Interviewer: The target is a YbhB/YbcL family Raf kinase inhibitor-like protein from Caulobacteraceae.

Target sequence: MLEKVPAPIGRVLESVRAGMDKLVWADAAVQAPDTIVVESAAFVEDGAMSALFTADGEGVSPPLAWRGVPAGATALILVVEDADSPTPAPFVHALAYGFSPEDQALAAGALSGALGDTGDPAMGQNTYGKARYLPPDPPTGHGPHRYVFQLYALDREPDLPAAASKHQVVEALKGHVIARGRLIGVYERPG

Starting minibinder: MLSEERKKKFEEDKEKHKKSIKMLLDAVKKLVAKSKDPEKLAKIYLKGILYIIEFYDAHLLEQLQ

Predicted starting complex, target first:
């Protein structure tokens, strides 16, 4: 029950949330047509995510699929953020790049080290500085958290190192996004 | 190497963290004061605050990247 944050403590911070306006998605420099469809076989838009994908379960990344990648795309970048983290800006749960610039699907666990790393995609740093999927671990009592899976299609191949920082990924996006899409999954730790 | 804009954002975020920690400590004082076993409850809640501080530290360190 009292693993990391007891419910009364989480409730104190209930109104302290990064906000959708602080997502990478909200940056004026990454605006583009919202023509890419991002889906998951495991949850619907604004739907509940299974604990399987969180610190309360195995913590593997959820399955994802996208379609509508435009012909002019030369690269894709995936950004996963918690819009409701009790921080001034969203926690980054994954940064992934190096995808083929085409419609495709990712199996559950494709973004984590739990199933081994295939190298397809390359991973940037989550907020804890690790180049892998960070499972949702929202404070008990804080309320629902929106995890926003954002896909960006670029007209230029980004020059990103292995384990790129959020700042490096954001700089690579600015001025080069030609289409984008997102999917929102919700998780709340009961308490 | 941080731009002036990023330095300003870092300092603003530090102030927000300080306010959140003050809110948590004030809440712990109130909750402990009502408790049958205040020492036990204080230990539990202060451990929760330390986890939140790690959360904030991770966010601040990320901004320095």
């Amino acid at each position: 029950m009292l693993e990391k944050v007891p419910a009364p403590i989480g409730r104190v911070l209930e109104s302290v949330r990064a906000g959708m306006d602080k997502l990478v998605w909200a940056d004026a420099a990454v605006q583009a047509p919202d023509t890419i469809v991002v889906e998951s076989a495991a949850f619907v838009e604004d739907g509940a995510m299974s604990a399987l994908f969180t610190a309360d379960g195995e913590g593997v990344s959820p399955p994802l699929a996208w379609r509508g990648v435009p012909a002019g795309a030369t690269a894709l970048i995936l950004v996963v953020e918690d819009a409701d983290s009790p921080t001034p800006a969203p926690f980054v749960h994954a940064l992934a790049y190096g995808f083929s610039p085409e419609d495709q699907a990712l199996a559950a666990g494709a973004l984590s080290g739990a199933l081994g790393d295939t190298g397809d995609p390359a991973m940037g740093q989550n907020t804890y500085g690790k180049a892998r999927y960070l499972p949702p671990d929202p404070p008990t009592g804080h309320g629902p958290h929106r995890y926003v899976f954002q896909l960006y299609a670029l007209d230029r191949e980004p020059d990103l190192p292995a384990a790129a920082s959020k700042h490096q990924v954001v700089e690579a996006l600015k001025g080069h996004v030609i289409a984008r899409g997102r999917l929102i999954g919700v998780y709340e730790r009961p308490g | 190497m941080l731009s002036e804009e990023r330095k300003k954002k870092f300092e603003e975020d530090k102030e927000k963290h300080k306010k959140s920690i003050k809110m948590l400590l004030d809440a712990v004082k109130k909750l402990v004061a009502k408790s049958k076993d205040p020492e036990k409850l204080a230990k539990i809640y202060l451990k929760g605050i330390l986890y939140i501080i790690e959360f904030y530290d991770a966010h601040l360190l990320e901004q320095l990247q």

Designer: All the structures and binding outcomes here are computed predictions, not measurements.

Interviewer: What happens when binder isoleucine 52 goes to glutamate?

Designer: Predicted affinity falls sharply. Ile52, on the binder's second helix, nestles against the target's Val5, Leu13 and Pro139. The variant cannot be placed reliably, probably because a charged carboxylate is costly to bury among those nonpolar side chains. The starting design remains the incumbent, the best so far.

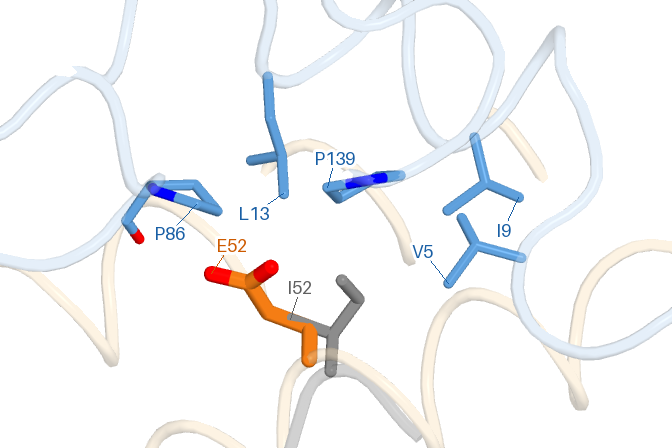
Isoleucine 52 to glutamate, overlaid on the earlier pose near target Val5, Leu13 and Pro139, with the old side chain gray, the new one orange and target residues blue. Throughout, dashed lines are the polar contacts of just the one model drawn; the text counts only contacts that most of the models share.

Interviewer: And tyrosine 45 to isoleucine, on the same helix?

Designer: That comes out far behind in the prediction. Tyr45 lies against the target's Pro6, Pro8 and Ile9, and with isoleucine the binding geometry becomes uncertain. Prolines stack well on aromatic rings, so a short, branched side chain may be a poor substitute.

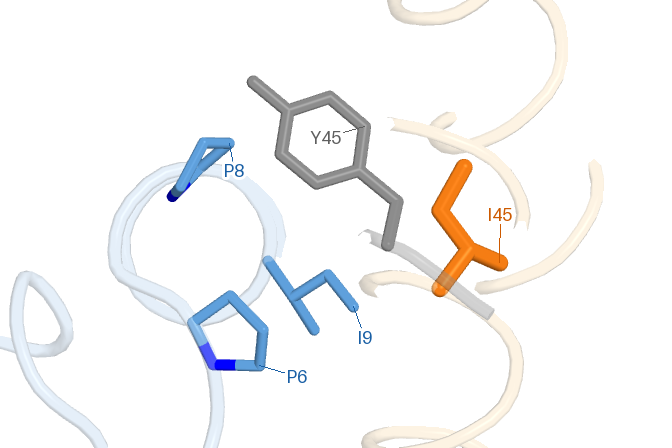
Tyrosine 45 to isoleucine, with target Pro6, Pro8 and Ile9.

Interviewer: What about lysine 9 to arginine together with aspartate 13 to serine?

Designer: The pair is computed to be strongly unfavorable. Both sit on the binder's first helix, where Asp13 rests against the target's Pro88 and Lys9 only grazes it. The variant has no dependable placement, and neither edit can be blamed separately.

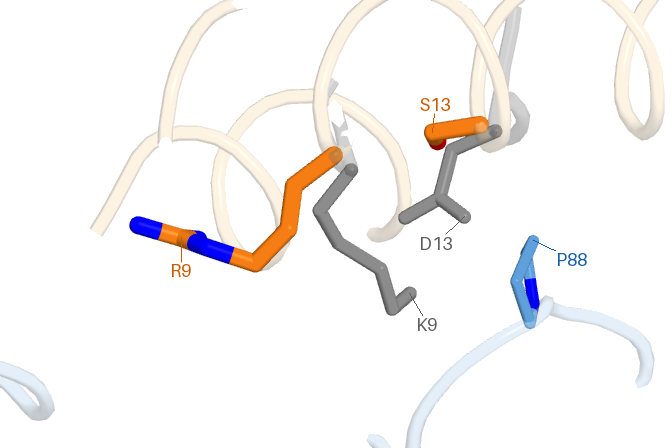
Lysine 9 to arginine and aspartate 13 to serine, overlaid on the earlier pose near target Pro88.

Interviewer: How does isoleucine 44 to valine fare, combined with phenylalanine 55 to leucine?

Designer: Predicted affinity hardly moves. On the second helix, the shorter Val44 draws back from the target's Pro6. Leu55 keeps phenylalanine's contact with target Phe91 but trades Pro86 for Tyr128. Binder Tyr51 gains a hydrogen bond to the backbone of target Asp137, while binder Ile52 loses target Val5. Gains and losses may cancel, and the incumbent stays.

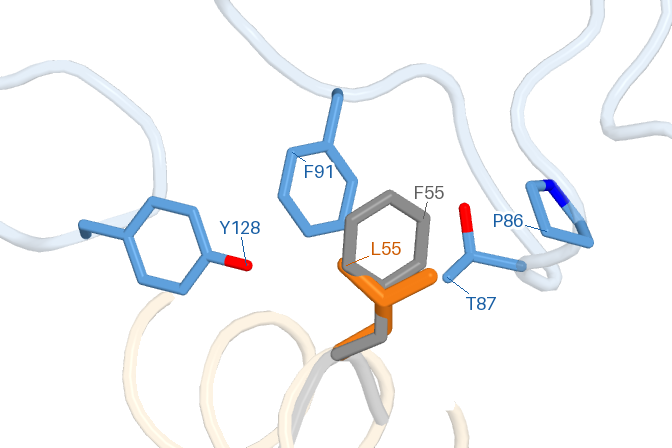
Phenylalanine 55 to leucine, with target Pro86, Thr87, Phe91 and Tyr128.

Interviewer: Suppose tyrosine 45 goes to phenylalanine.

Designer: The modelled interaction gets much weaker, with no trustworthy arrangement of the complex. Only the hydroxyl is gone, so a ring alone seems insufficient against the target's Pro6, Pro8 and Ile9. Tyr45 shows no hydrogen bond to the target, however, so the contacts leave the loss unexplained.

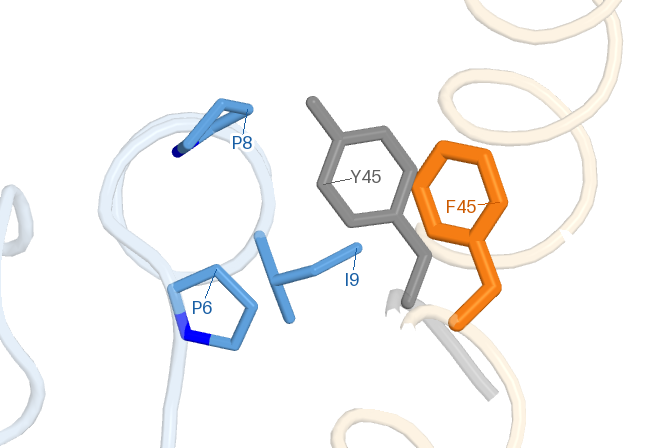
Tyrosine 45 to phenylalanine, overlaid on the earlier pose near target Pro6, Pro8 and Ile9.

Interviewer: What does alanine 27 to leucine do?

Designer: It falls well behind in the prediction. Ala27, on the first helix, sits against the target's helical Val12. The leucine variant finds no convincing fit, which suggests there is room for a methyl group but little more.

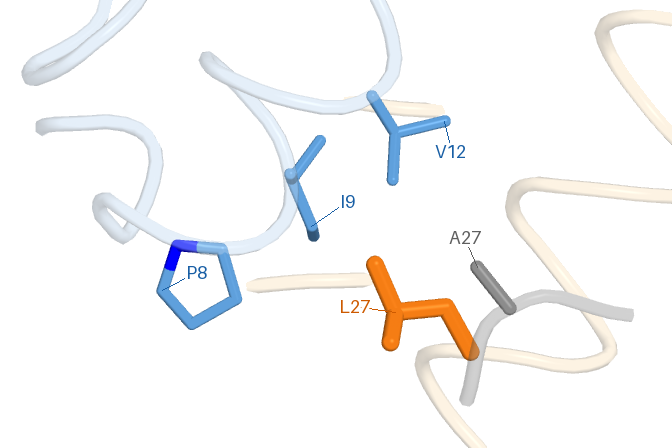
Alanine 27 to leucine, with target Pro8, Ile9 and Val12.

Interviewer: One turn away, what about methionine 23 to aspartate?

Designer: Predicted affinity drops steeply. Met23 also leans on the target's Val12, and with aspartate the binder's position is unresolved. A short, charged side chain probably cannot cover that nonpolar surface, and aspartate is a poor helix former too.

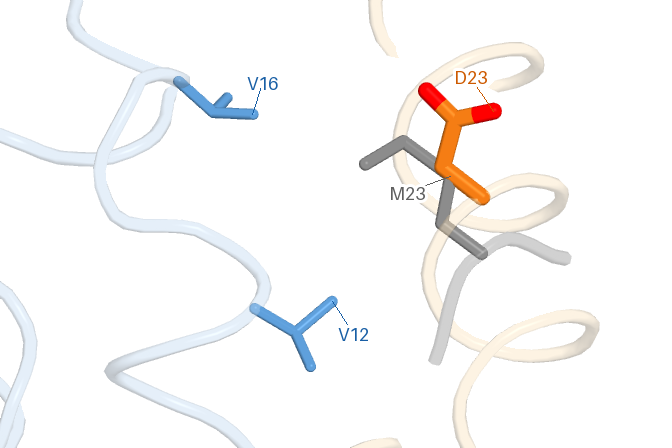
Methionine 23 to aspartate, with target Val12 and Val16.

Interviewer: And glutamate 54 to leucine?

Designer: This is computed to be very unfavorable. Glu54, on the second helix, only brushes the target's Tyr128, yet the variant yields no reliable complex. So faint a contact does not account for the result. Perhaps this position needs to stay polar.

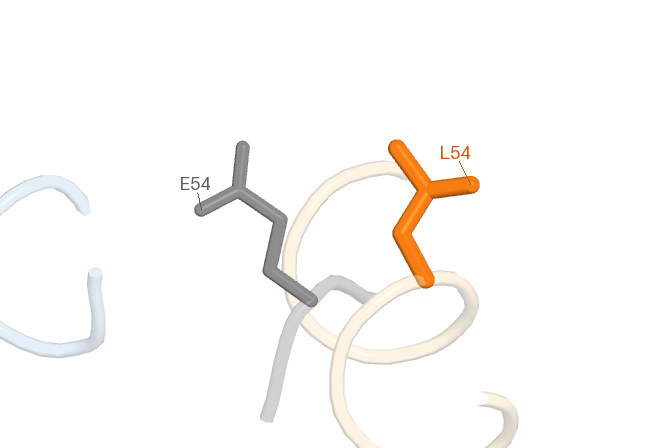
Glutamate 54 to leucine, with no target residue close enough to be drawn.

Interviewer: What comes of isoleucine 44 to glutamate?

Designer: The modelled interaction gets stronger, and this variant becomes the incumbent. Ile44 rests on the target's Pro6, whereas Glu44 only skims it. No new contact explains the gain. Since the earlier valine variant also loosens this contact without an overall penalty, a large hydrophobic side chain seems unnecessary here.

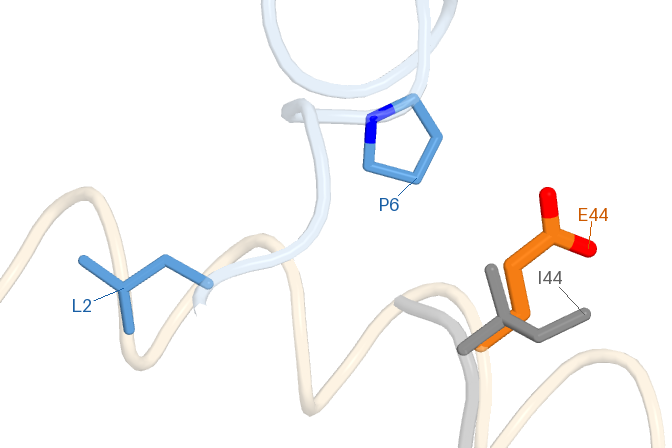
Isoleucine 44 to glutamate, with target Leu2 and Pro6.

Interviewer: With Glu44 in place, how about histidine 59 to tyrosine?

Designer: It comes out ahead in the prediction and is carried forward. In the incumbent, His59 on the second helix meets the target loop at Thr87 and Pro88. Tyr59 keeps both, reaches target Ala89 and hydrogen bonds to its backbone. Binder Tyr56 gains contact with target Pro88 but gives up a hydrogen bond to the backbone of target Pro86. The larger ring plausibly covers this loop better.

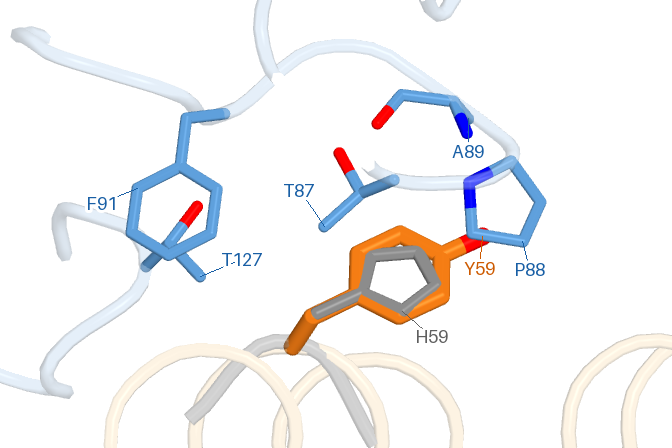
Histidine 59 to tyrosine, with target Thr87, Pro88 and Ala89.

Interviewer: Next is phenylalanine 55 to histidine.

Designer: The prediction is about level, so Phe55 stays. In the incumbent it touches the target's Leu2, Pro86, Thr87 and Phe91. His55 retains Pro86 and Phe91 and adds a hydrogen bond to target Tyr128, while binder Tyr59 loses its bond to target Ala89. The new polar contact may offset what is lost.

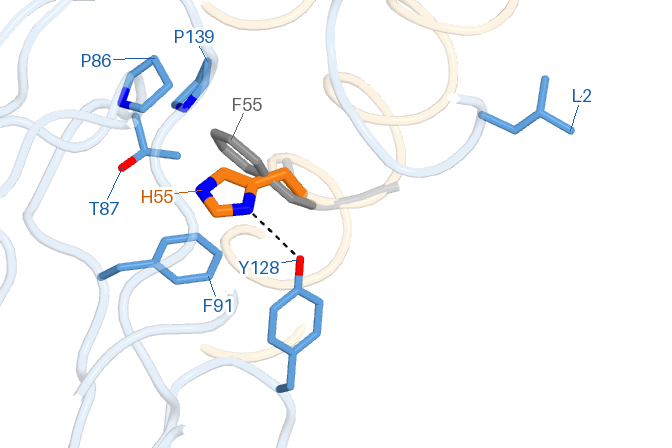
Phenylalanine 55 to histidine, with target Leu2, Pro86, Thr87, Phe91 and Tyr128.

Interviewer: What about leucine 24 to isoleucine?

Designer: Predicted affinity falls. From the first helix, Leu24 contacts the target's Val12 and Leu13. Ile24 keeps Leu13 but exchanges Val12 for Ile9, and binder Glu44 comes away from target Pro6. The two side chains are isomers, so branching closer to the backbone probably spoils the fit.

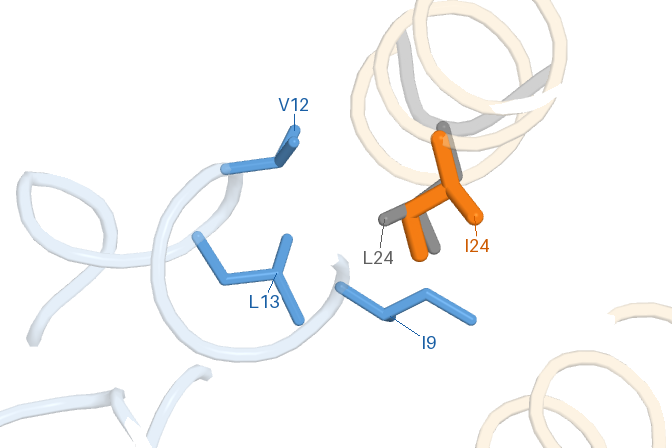
Leucine 24 to isoleucine, with target Ile9, Val12 and Leu13.

Interviewer: And phenylalanine 55 to tyrosine?

Designer: The modelled interaction is essentially unchanged, and the incumbent holds. Tyr55 meets the same target residues, Leu2, Pro86, Thr87 and Phe91, and its hydroxyl adds no bond to the target. Taken with histidine and leucine, this suggests a tolerant site.

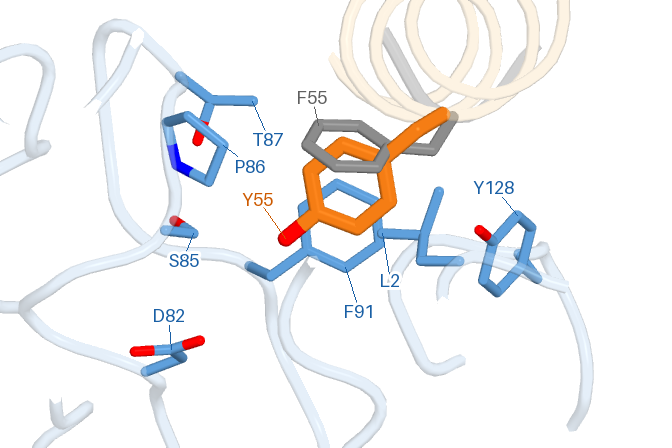
Phenylalanine 55 to tyrosine, with target Leu2, Pro86, Thr87 and Phe91.

Interviewer: How does arginine 6 to lysine do alongside tyrosine 45 to tryptophan?

Designer: Together they come out far behind in the prediction. Arg6, on the first helix, lies against the target's His167 and hydrogen bonds to it, while Lys6 scarcely reaches it. Trp45 keeps target Pro8 and Ile9 but shifts from Pro6 to Val12. Binder Glu44, Tyr51 and Ile52 lose target Pro6, Lys4 and Val5 respectively, although binder Gln65 gains a hydrogen bond to target Gln125. The bulkier ring may displace the target's N-terminal stretch, but either edit could be responsible.

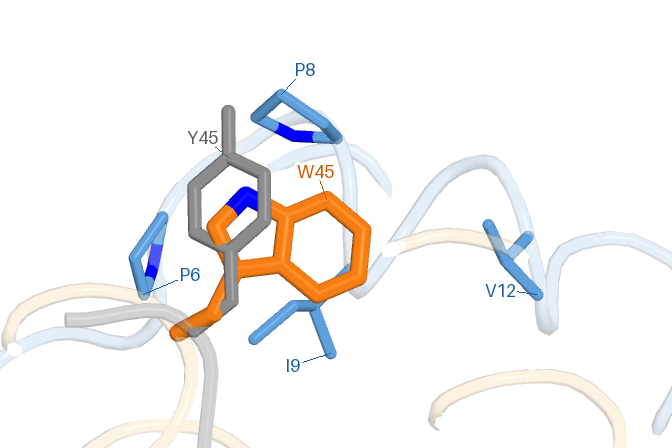
Tyrosine 45 to tryptophan, with target Pro6, Pro8, Ile9 and Val12.

Interviewer: What happens with glutamate 62 to methionine?

Designer: The edit is computed to be unfavorable. Near the end of the second helix, Glu62 touches the target's Thr127 and Lys166 and hydrogen bonds to Thr127. Met62 touches both but makes no such bond. A nonpolar side chain may sit poorly among these polar neighbors.

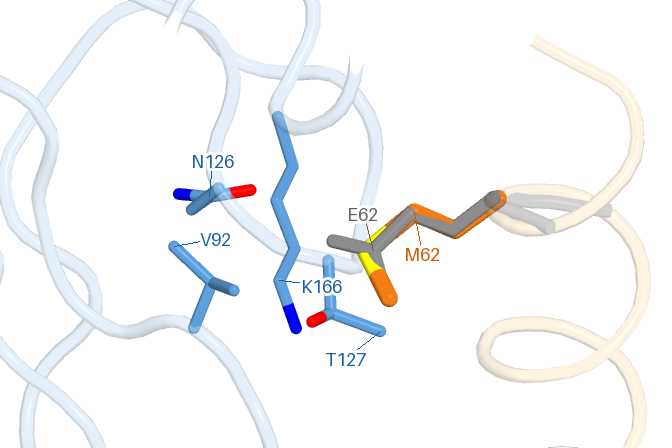
Glutamate 62 to methionine, with target Thr127 and Lys166.

Interviewer: What about serine 20 to arginine with tyrosine 51 to leucine?

Designer: Predicted affinity rises, making this the new incumbent. On the first helix, Ser20 hardly reaches the target's Val16, whereas the long Arg20 lies against it. On the second, Leu51 keeps tyrosine's contacts with target Met1 and Lys4 and adds Val5. Binder Tyr59 loses its hydrogen bond to target Ala89. Better coverage of the valines is a plausible cause, though the credit cannot be divided between the edits.

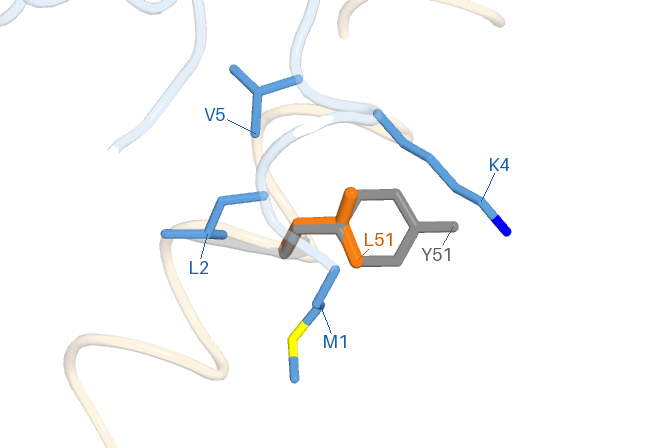
Tyrosine 51 to leucine, with target Met1, Leu2, Lys4 and Val5.

Interviewer: And glutamate 62 to serine?

Designer: Predicted affinity stays about the same, so Glu62 is kept. Ser62 still touches the target's Thr127 but loses the hydrogen bond to it and the contact with target Lys166. Binder Tyr59 regains its bond to target Ala89, which may compensate. Glutamate's bond thus looks dispensable, and methionine's drawback may instead be its nonpolar bulk.

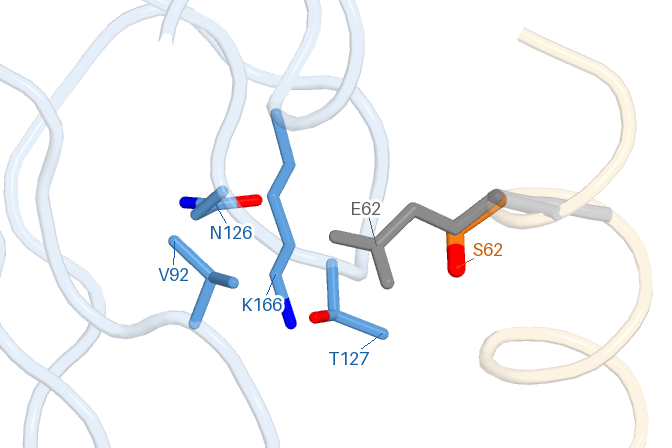
Glutamate 62 to serine, with target Thr127 and Lys166.

Interviewer: Which design is best overall?

Designer: The one carrying isoleucine 44 to glutamate, histidine 59 to tyrosine, serine 20 to arginine and tyrosine 51 to leucine. It comes out far ahead of the start in the prediction, with a confidently modelled interface.

Its sequence: MLSEERKKKFEEDKEKHKKRIKMLLDAVKKLVAKSKDPEKLAKEYLKGILLIIEFYDAYLLEQLQ

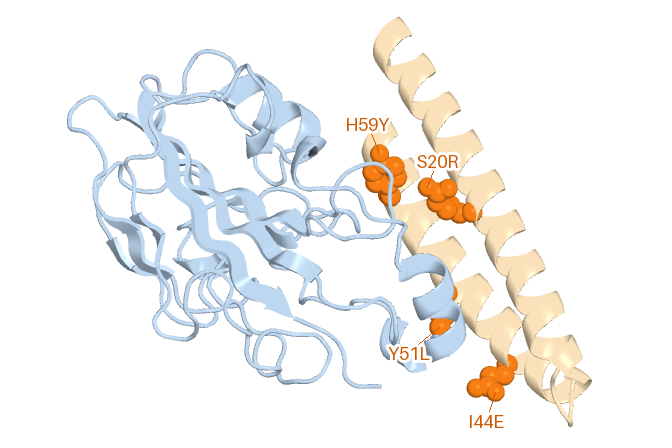
The whole final complex, with the target pale blue, the binder pale orange and side chains that differ from the start as orange spheres.

Interviewer: So what does this target want from a binder?

Designer: The predictions favor a closely fitted, mostly nonpolar surface against the target's N-terminal region, from Val5 to Leu13. On the binder, that means hydrophobic Ile52 and Met23, leucine's shape at 24, a small residue at 27 and tyrosine specifically at 45. Arg20 and Leu51 are favored as a pair and extend the coverage to target Val16 and Val5.

Against the target loop from Pro86 to Phe91, they favor tyrosine at binder position 59 and accept phenylalanine, tyrosine or histidine at 55. They prefer glutamate to isoleucine at 44, and glutamate or serine to methionine at 62. Arg6, Lys9 and Asp13 are safest retained, though the evidence comes only from paired edits.

They argue against acidic residues at 23 or 52, extra bulk at 27 and leucine in place of Glu54. Even edits that look conservative, such as removing the hydroxyl of Tyr45, can carry a large predicted cost.